A nanobody against an HMA domain, one mutant at a time

The target is an HMA (heavy-metal-associated) domain-containing protein from Rhodobacterales, and the sequence used may be a single domain of it. The site lies mostly on its β-strands and neighboring loops, and the binder is a 125-residue nanobody.

Target sequence: MKTLMIFSVPKMTCGHCISAIEKGIKAKGPSAVIATDLDLYLVTVQSTLEQAAVRQTIVDAGYDASVA

Starting nanobody: EVQLVESGGGLVEAGGSLRLSCVASGLTSSRVVMAWFRQVPGQEREFVSHIYWRHGITYYADSVKGRFTISRDNAKNAMYLQMNELKPDDTAVYYCAAEANVVQITDREESFRFWGQGTQVTVSS

Co-folded model of the target and the binder:
């Protein structure tokens, strides 16, 4: 079952941030689809991964994340 | 008030194509997922496809993947379903669905609050 999930990531301010987050998520779920909004500080993920696991992956990449 | 109006259904021969439209009004959120479901009488609604409006992220049920394409037109507040290589098994009432202020959406009908009245698609052999 694929789920579309949206997270608030206030410290995501640049392309390096986006790359780190994307790499982390793809390592756990290679089929994940990821989009970002730098102007709204949002990360959108569509994946079979659990919401909590995705949030923790963003945190592990160095960026506080909460359910949007 | 949110309203969803489907159109484009009809009768088509197997192997043919149809394009469904769903025009939305009253959706003012920036985080909207719109979806297509279908239903054969006596069965539960079956997920067909969804699109996350903001980024165009799409997802398809395995039974339609490669044959159906969901798309959107921001200017018209419209979602489309291009249905190619239609089979008799695709015969159903097709419903447009939407959810606003999305935090999480699955392929289950319970994820969506807003529904259209449906449009009949009949595929003859």
């Amino acid at each position: 079952m694929k789920t579309l999930m949206i997270f608030s990531v206030p410290k995501m301010t640049c392309g390096h941030c986006i790359s780190a987050i994307e790499k982390g998520i793809k390592a756990k779920g290679p089929s994940a689809v990821i989009a970002t909004d730098l102007d709204l500080y949002l990360v959108t993920v569509q994946s079979t991964l659990e919401q909590a696991a995705v949030r923790q992956t963003i945190v592990d990449a160095g960026y506080d994340a909460s359910v949007a | 008030e949110v309203q969803l109006v489907e159109s484009g259904g009809g009768l088509v021969e197997a192997g043919g194509s149809l394009r469904l439209s769903c025009v939305a009004s009253g959706l003012t959120s920036s985080r909207v997922v719109m979806a297509w479901f279908r239903q054969v009488p006596g069965q539960e609604r079956e997920f067909v496809s969804h699109i996350y409006w903001r980024h165009g992220i799409t997802y398809y049920a395995d039974s339609v993947k490669g044959r159906f394409t969901i798309s959107r037109d921001n200017a018209k507040n419209a979602m489309y379903l291009q249905m190619n290589e239609l089979k008799p098994d695709d015969t159903a009432v097709y419903y447009c669905a939407a959810e606003a202020n999305v935090v999480q959406i699955t392929d289950r009908e319970e994820s969506f609050r807003f529904w259209g009245q449906g449009t009949q698609v009949t595929v003859s052999s």

Residues are numbered sequentially along each chain, not by an antibody scheme. Nothing here is measured: the structures are predicted, and each mutation's effect is inferred from how the prediction model scores the interface.

At the start, the nanobody's CDR3 pairs with a target strand, with V103 and I105 making backbone hydrogen bonds to the target's I6 and L4. In CDR2, Y52 rests on the target's L4, I6 and T44, while R54 forms salt bridges with its D37 and D39. Each mutant is built on the running best and compared with it, and all mutations are in the nanobody.

Y59L/V103T ranks higher than the starting design. In CDR2, L59 lies against the target's K2 as the tyrosine did. In CDR3, T103 keeps the backbone bond to I6 and the contact with V67, and now also touches the target's A68. Threonine is about valine's size but carries a hydroxyl, which may suit this spot by the chain's end, though either mutation could account for the gain. Both carry forward into the running best.

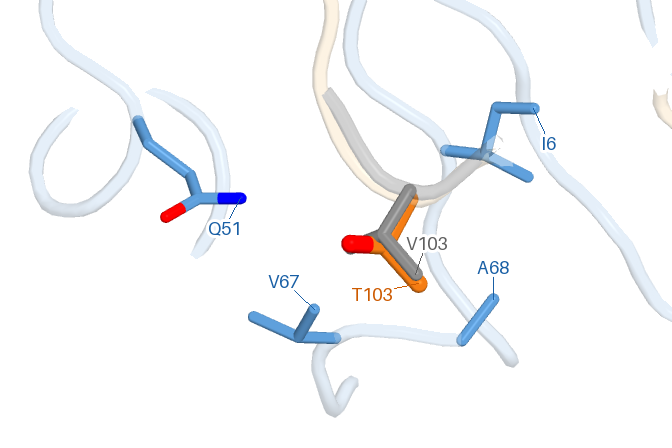
V103T near the target's I6, Q51, V67 and A68, with the old side chain gray, the new one orange and target residues blue. In every panel, a dashed line is a polar contact in that particular model; the discussion ignores those that don't recur across predictions.

With T58S, predicted binding is reduced. This CDR2 position reaches the target's Q46 through a backbone hydrogen bond, which serine keeps, and CDR3 even gains contacts. The contacts therefore do not explain the drop. One possibility is that threonine's branched side chain helps hold the nanobody's own strand in shape.

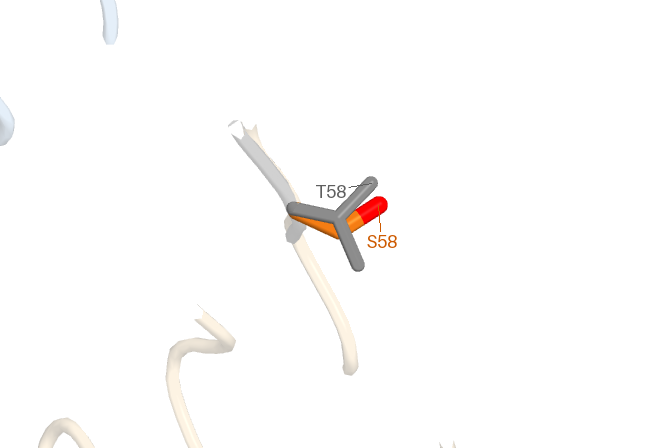
T58S, with no target residue close enough to be drawn.

R31H/T106I ranks far lower. In the running best, R31 of CDR1 lies against the target's I6 and A68, and T106 of CDR3 touches its M1. The model cannot place this mutant with confidence, so there are no new contacts to read. Histidine is shorter than arginine and mostly uncharged, but the isoleucine may share the blame.

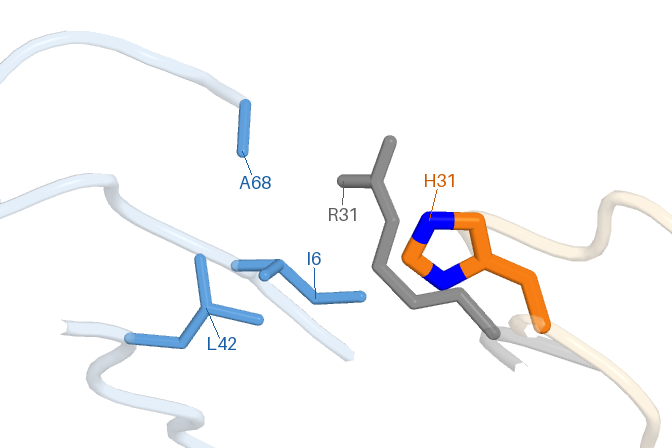
R31H beside the target's I6, L42 and A68.

I57F/I105M is far inferior by the score. In CDR2, I57 touches the target's L4, V33 and Q46, and the larger phenylalanine adds I34, A35 and T44. M105 keeps the backbone bond to L4, but the nanobody's V102 loses contact with the target's I6. Either new side chain may disturb the fit, and a wider footprint is no guarantee of a better interface.

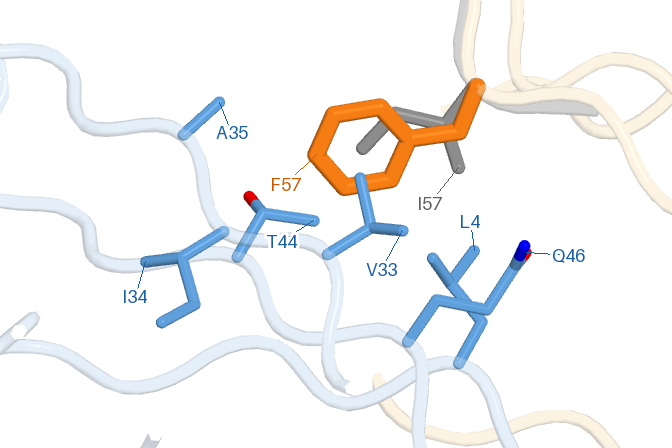
I57F among the target's L4, V33, I34, A35, T44 and Q46.

T103L ranks lower. Leucine preserves the backbone bond to the target's I6 and still touches A68, but no longer V67. Elsewhere, the nanobody's R31 comes off I6 and its I57 comes off L4. Since this is a single mutation, it suggests that a longer, purely hydrophobic side chain at 103 shifts the binder slightly out of place.

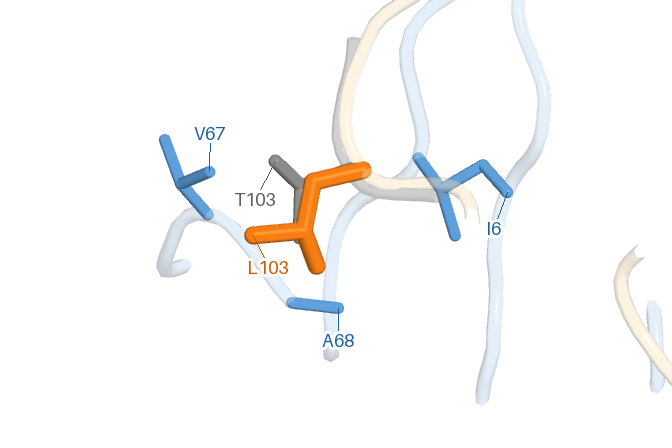
T103L next to the target's I6, V67 and A68.

Predicted binding is greatly reduced for Y52F/R54N. F52 covers the target's L4, I6 and T44 just as tyrosine did. The short, neutral N54 makes no lasting contact, so the salt bridges to the target's D37 and D39 vanish, along with the hydrogen bond from the nanobody's H55 to D37. Leaving these acids unpaired is the likelier cause, although the missing tyrosine hydroxyl may also count.

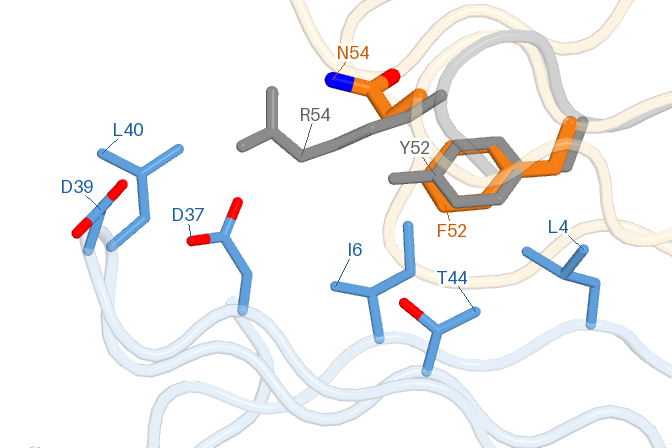
Y52F and R54N with the target's L4, I6, D37, D39, L40 and T44.

Y52H/T103Y ranks much lower, and its placement on the target is unreliable. Histidine offers a smaller, more polar ring to the target's L4 and I6, while tyrosine brings a bulky one to the spot where threonine met V67 and A68. Either could spoil the fit.

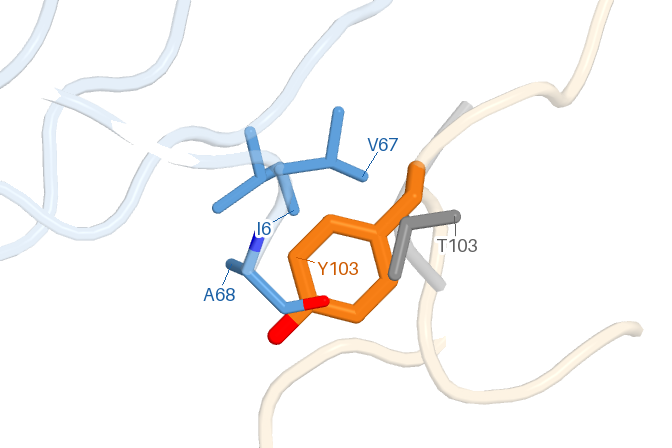
T103Y laid onto the earlier design's pose, near the target's I6, V67 and A68.

By the score, R31I is far inferior. This one mutation is enough to leave the model unsure how the proteins meet. Arginine lay along the target's I6 and A68, and isoleucine evidently cannot substitute despite being hydrophobic. The position probably needs arginine's reach or its charged tip, which may favor the carboxylate ending the modelled target chain at A68.

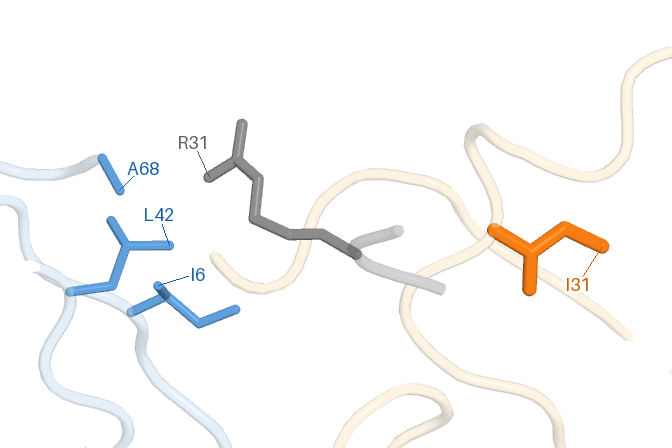
R31I laid onto the earlier design's pose, beside the target's I6, L42 and A68.

R31K/Y52F also ranks far lower, although both mutations are conservative. K31 still touches the target's I6 but loses A68, and F52 keeps all of tyrosine's partners. The nanobody's R54 and H55 adjust their contacts around the target's D37. Positive charge at 31 may not be enough, or the hydroxyl at 52 may matter; this pair cannot separate the two.

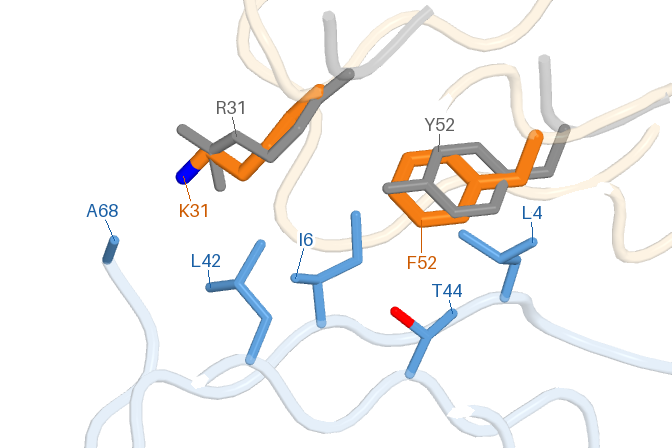
R31K and Y52F with the target's L4, I6, L42, T44 and A68.

For H55L/T103I, predicted binding is sharply reduced. In CDR2, L55 still rests on the target's A35 but cannot make histidine's hydrogen bond to D37, and the nanobody's R54 loses its salt bridge to D39. I103 keeps threonine's contacts. The visible damage centers on the acidic patch, though added bulk at 103 could contribute.

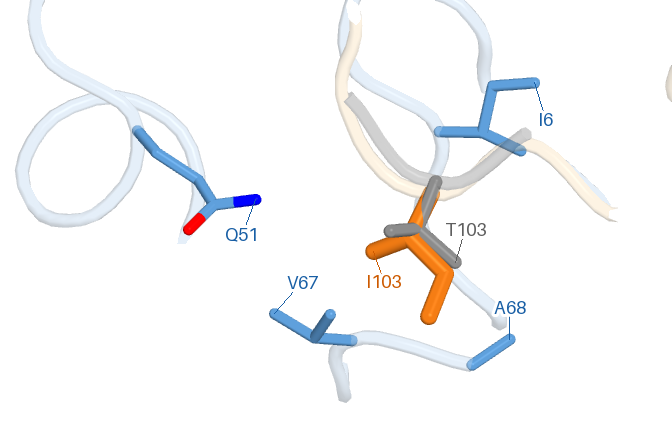
T103I near the target's I6, Q51, V67 and A68.

R54P/I105K is greatly inferior by the score and yields no trustworthy complex. Proline cannot form salt bridges with the target's D37 and D39, and it constrains the CDR2 backbone. Lysine puts a charge where isoleucine paired with the strand at the target's L4. Both are plausible causes.

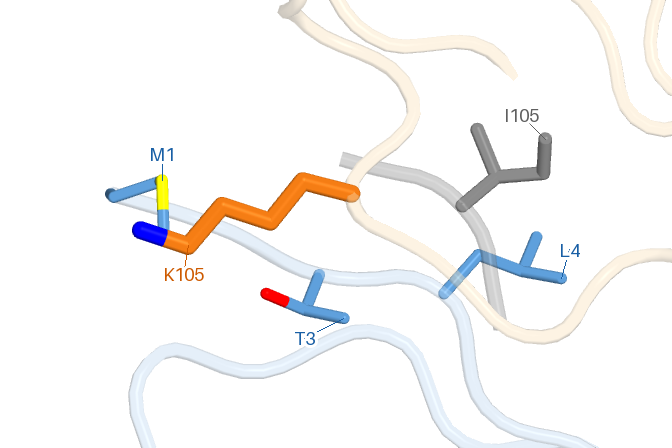
I105K laid onto the earlier design's pose, by the target's M1, T3 and L4.

R31T/T103F ranks far below the running best, and the model settles on no dependable arrangement. Threonine is probably too short to cover the target's I6 and A68 as arginine does, and phenylalanine is much larger than the residue it replaces beside V67. Each echoes an earlier loss, but their shares are unknown.

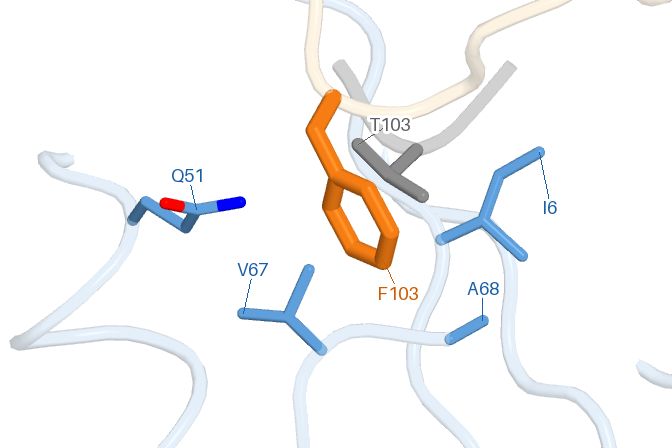
T103F laid onto the earlier design's pose, near the target's I6, Q51, V67 and A68.

With R54Y/T58Y, predicted binding is much reduced. Y58 retains the backbone bond to the target's Q46. Y54 finds no stable partner in place of the salt bridges, and the nanobody's H55 again loses its bond to the target's D37. This repeats the pattern of R54N and suggests that arginine helps position its neighbor, though the change at 58 may also cost something.

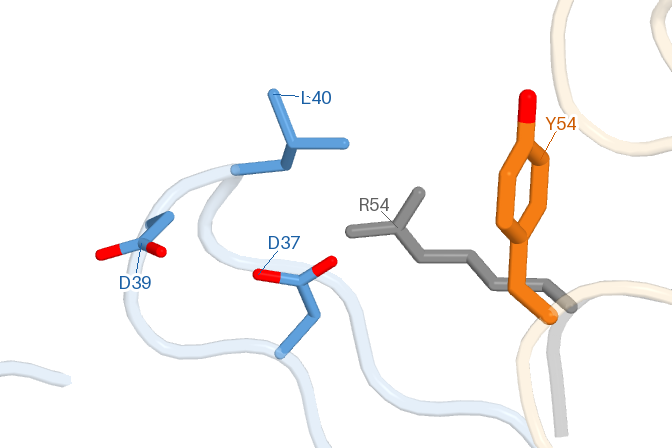
R54Y by the target's D37, D39 and L40.

Y52K/R54K ranks far lower, with no reliable binding geometry. Lysine at 54 could in principle still pair with the target's D37 or D39, but lacks arginine's broad, multi-donor tip. Lysine at 52 replaces a ring with a charge over the target's hydrophobic L4 and I6. The result therefore cannot tell us whether K54 would be tolerated alone.

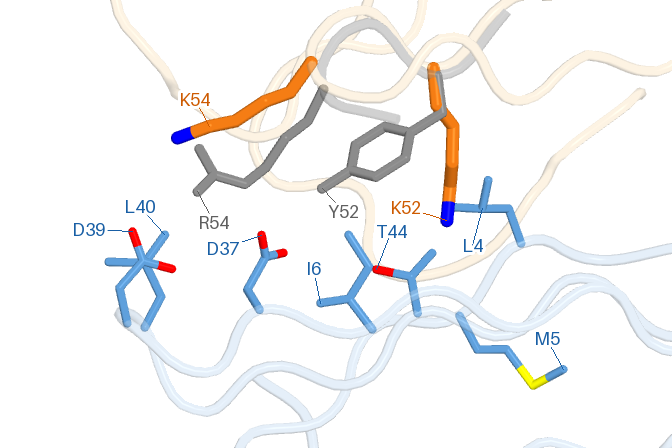
Y52K and R54K laid onto the earlier design's pose, with the target's L4, I6, D37, D39 and T44.

I105D is far inferior by the score, and the model no longer docks the nanobody confidently. Isoleucine's bond to the target's L4 uses backbone atoms, yet the side chain clearly matters to the prediction. Branched, hydrophobic isoleucine favors a strand conformation, whereas aspartate is a poor strand former and brings a charge near L4. That may undo the pairing.

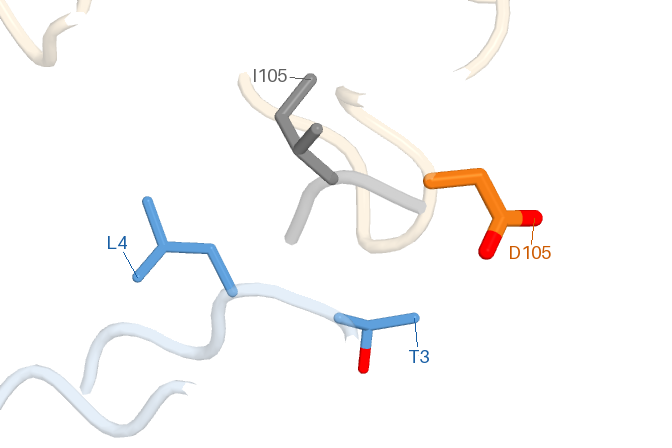
I105D next to the target's T3 and L4.

L59V/T103I ranks much lower and has no well-defined placement. Valine shortens the side chain that reached the target's K2, and isoleucine enlarges the one beside V67 and A68. Since I103 kept its contacts in an earlier mutant, V59 or the combination may be what unsettles the complex.

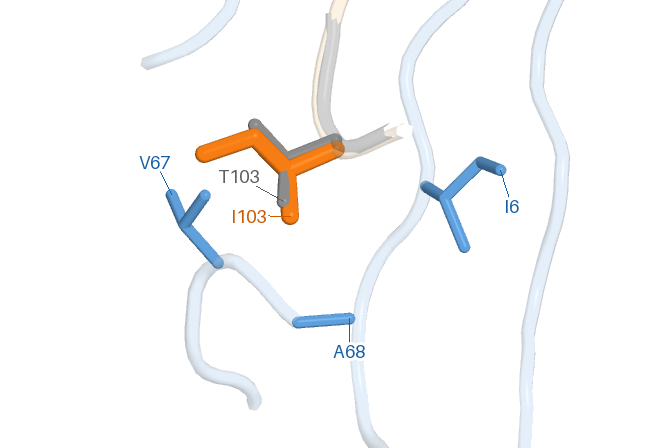
T103I beside the target's I6, V67 and A68.

With T103S, predicted binding is improved. Serine keeps the backbone bond to the target's I6 and exchanges threonine's packing against V67 and A68 for a hydrogen bond to the backbone of A68. The nanobody's I105 also gains packing against the target's L4. Removing the methyl group plausibly lets the hydroxyl find its partner and the strands sit closer, consistent with the poor showing of larger residues here. S103 carries forward into the running best.

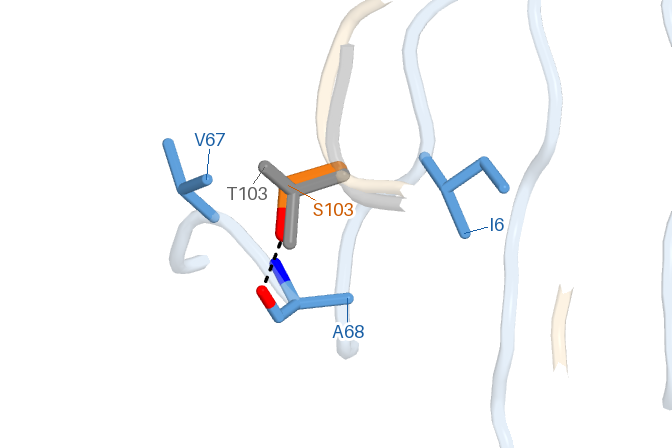
T103S with the target's I6, V67 and A68.

R31K/S103T ranks far lower than this running best. T103 gives up serine's hydrogen bond and returns to packing on the target's V67 and A68. K31 touches I6 and trades arginine's packing on A68 for a hydrogen bond to its backbone. The fall is larger than undoing the serine gain would suggest, so lysine probably substitutes poorly for arginine even with that bond.

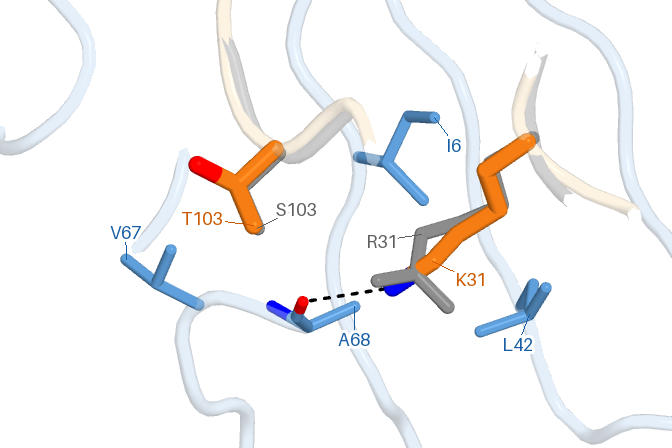
R31K and S103T near the target's I6, L42, V67 and A68.

R54M/I57V is much inferior by the score. M54 touches the target's L40 but forms no salt bridges with D37 and D39. The shorter V57 keeps only Q46, losing the target's V33 and T44. Charge pairing and packing are lost together, and both may contribute.

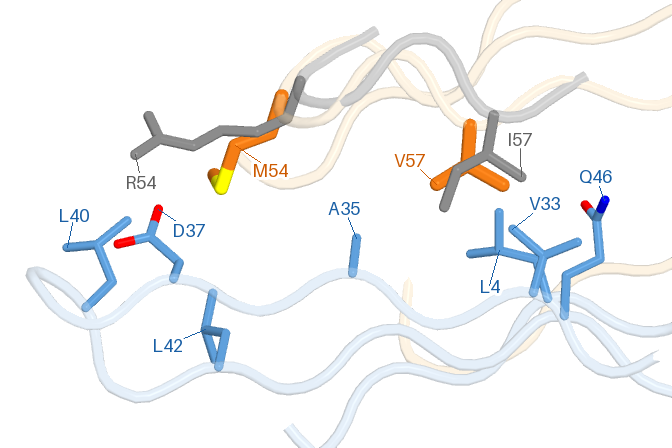
R54M and I57V with the target's V33, A35, D37, L40 and Q46.

The best design overall is the one produced by T103S, which differs from the start by Y59L/V103S. It ranks far higher than the starting nanobody, and its interface is predicted with confidence.

Final nanobody: EVQLVESGGGLVEAGGSLRLSCVASGLTSSRVVMAWFRQVPGQEREFVSHIYWRHGITLYADSVKGRFTISRDNAKNAMYLQMNELKPDDTAVYYCAAEANVSQITDREESFRFWGQGTQVTVSS

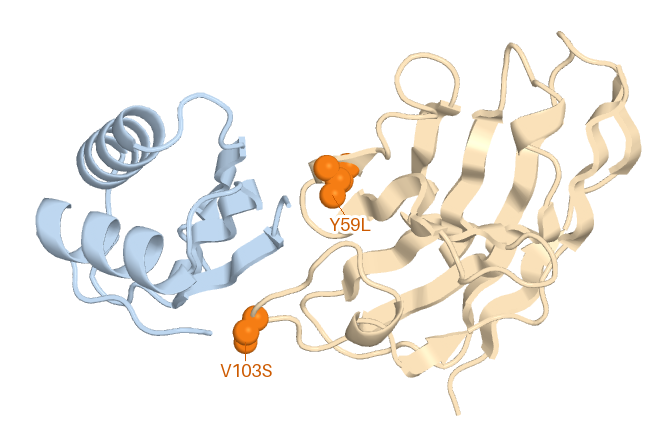
The whole final complex, with the target pale blue, the nanobody pale orange and the side chains that differ from the start as orange spheres.

For this target, the predictions favor a CDR3 that pairs backbone to backbone with the target's L4 and I6. They favor a small hydroxyl-bearing residue at nanobody position 103, with serine the best tried, and a hydrophobic strand former such as isoleucine at 105. They also favor arginine at 31, lying over the target's I6 and A68, and threonine over serine at 58. These preferences have the firmest support, because single mutations test them.

The evidence for the rest of CDR2 comes from paired mutations and is less certain. It favors R54 and H55 against the target's acidic D37 and D39, Y52 over its L4, I6 and T44, and the medium-sized I57 by its V33 and Q46. Leucine is accommodated at 59, beside the target's K2. The predictions advise against bulk at 103, charge at 52 or 105, replacing either arginine, and judging a mutation by how many contacts it adds.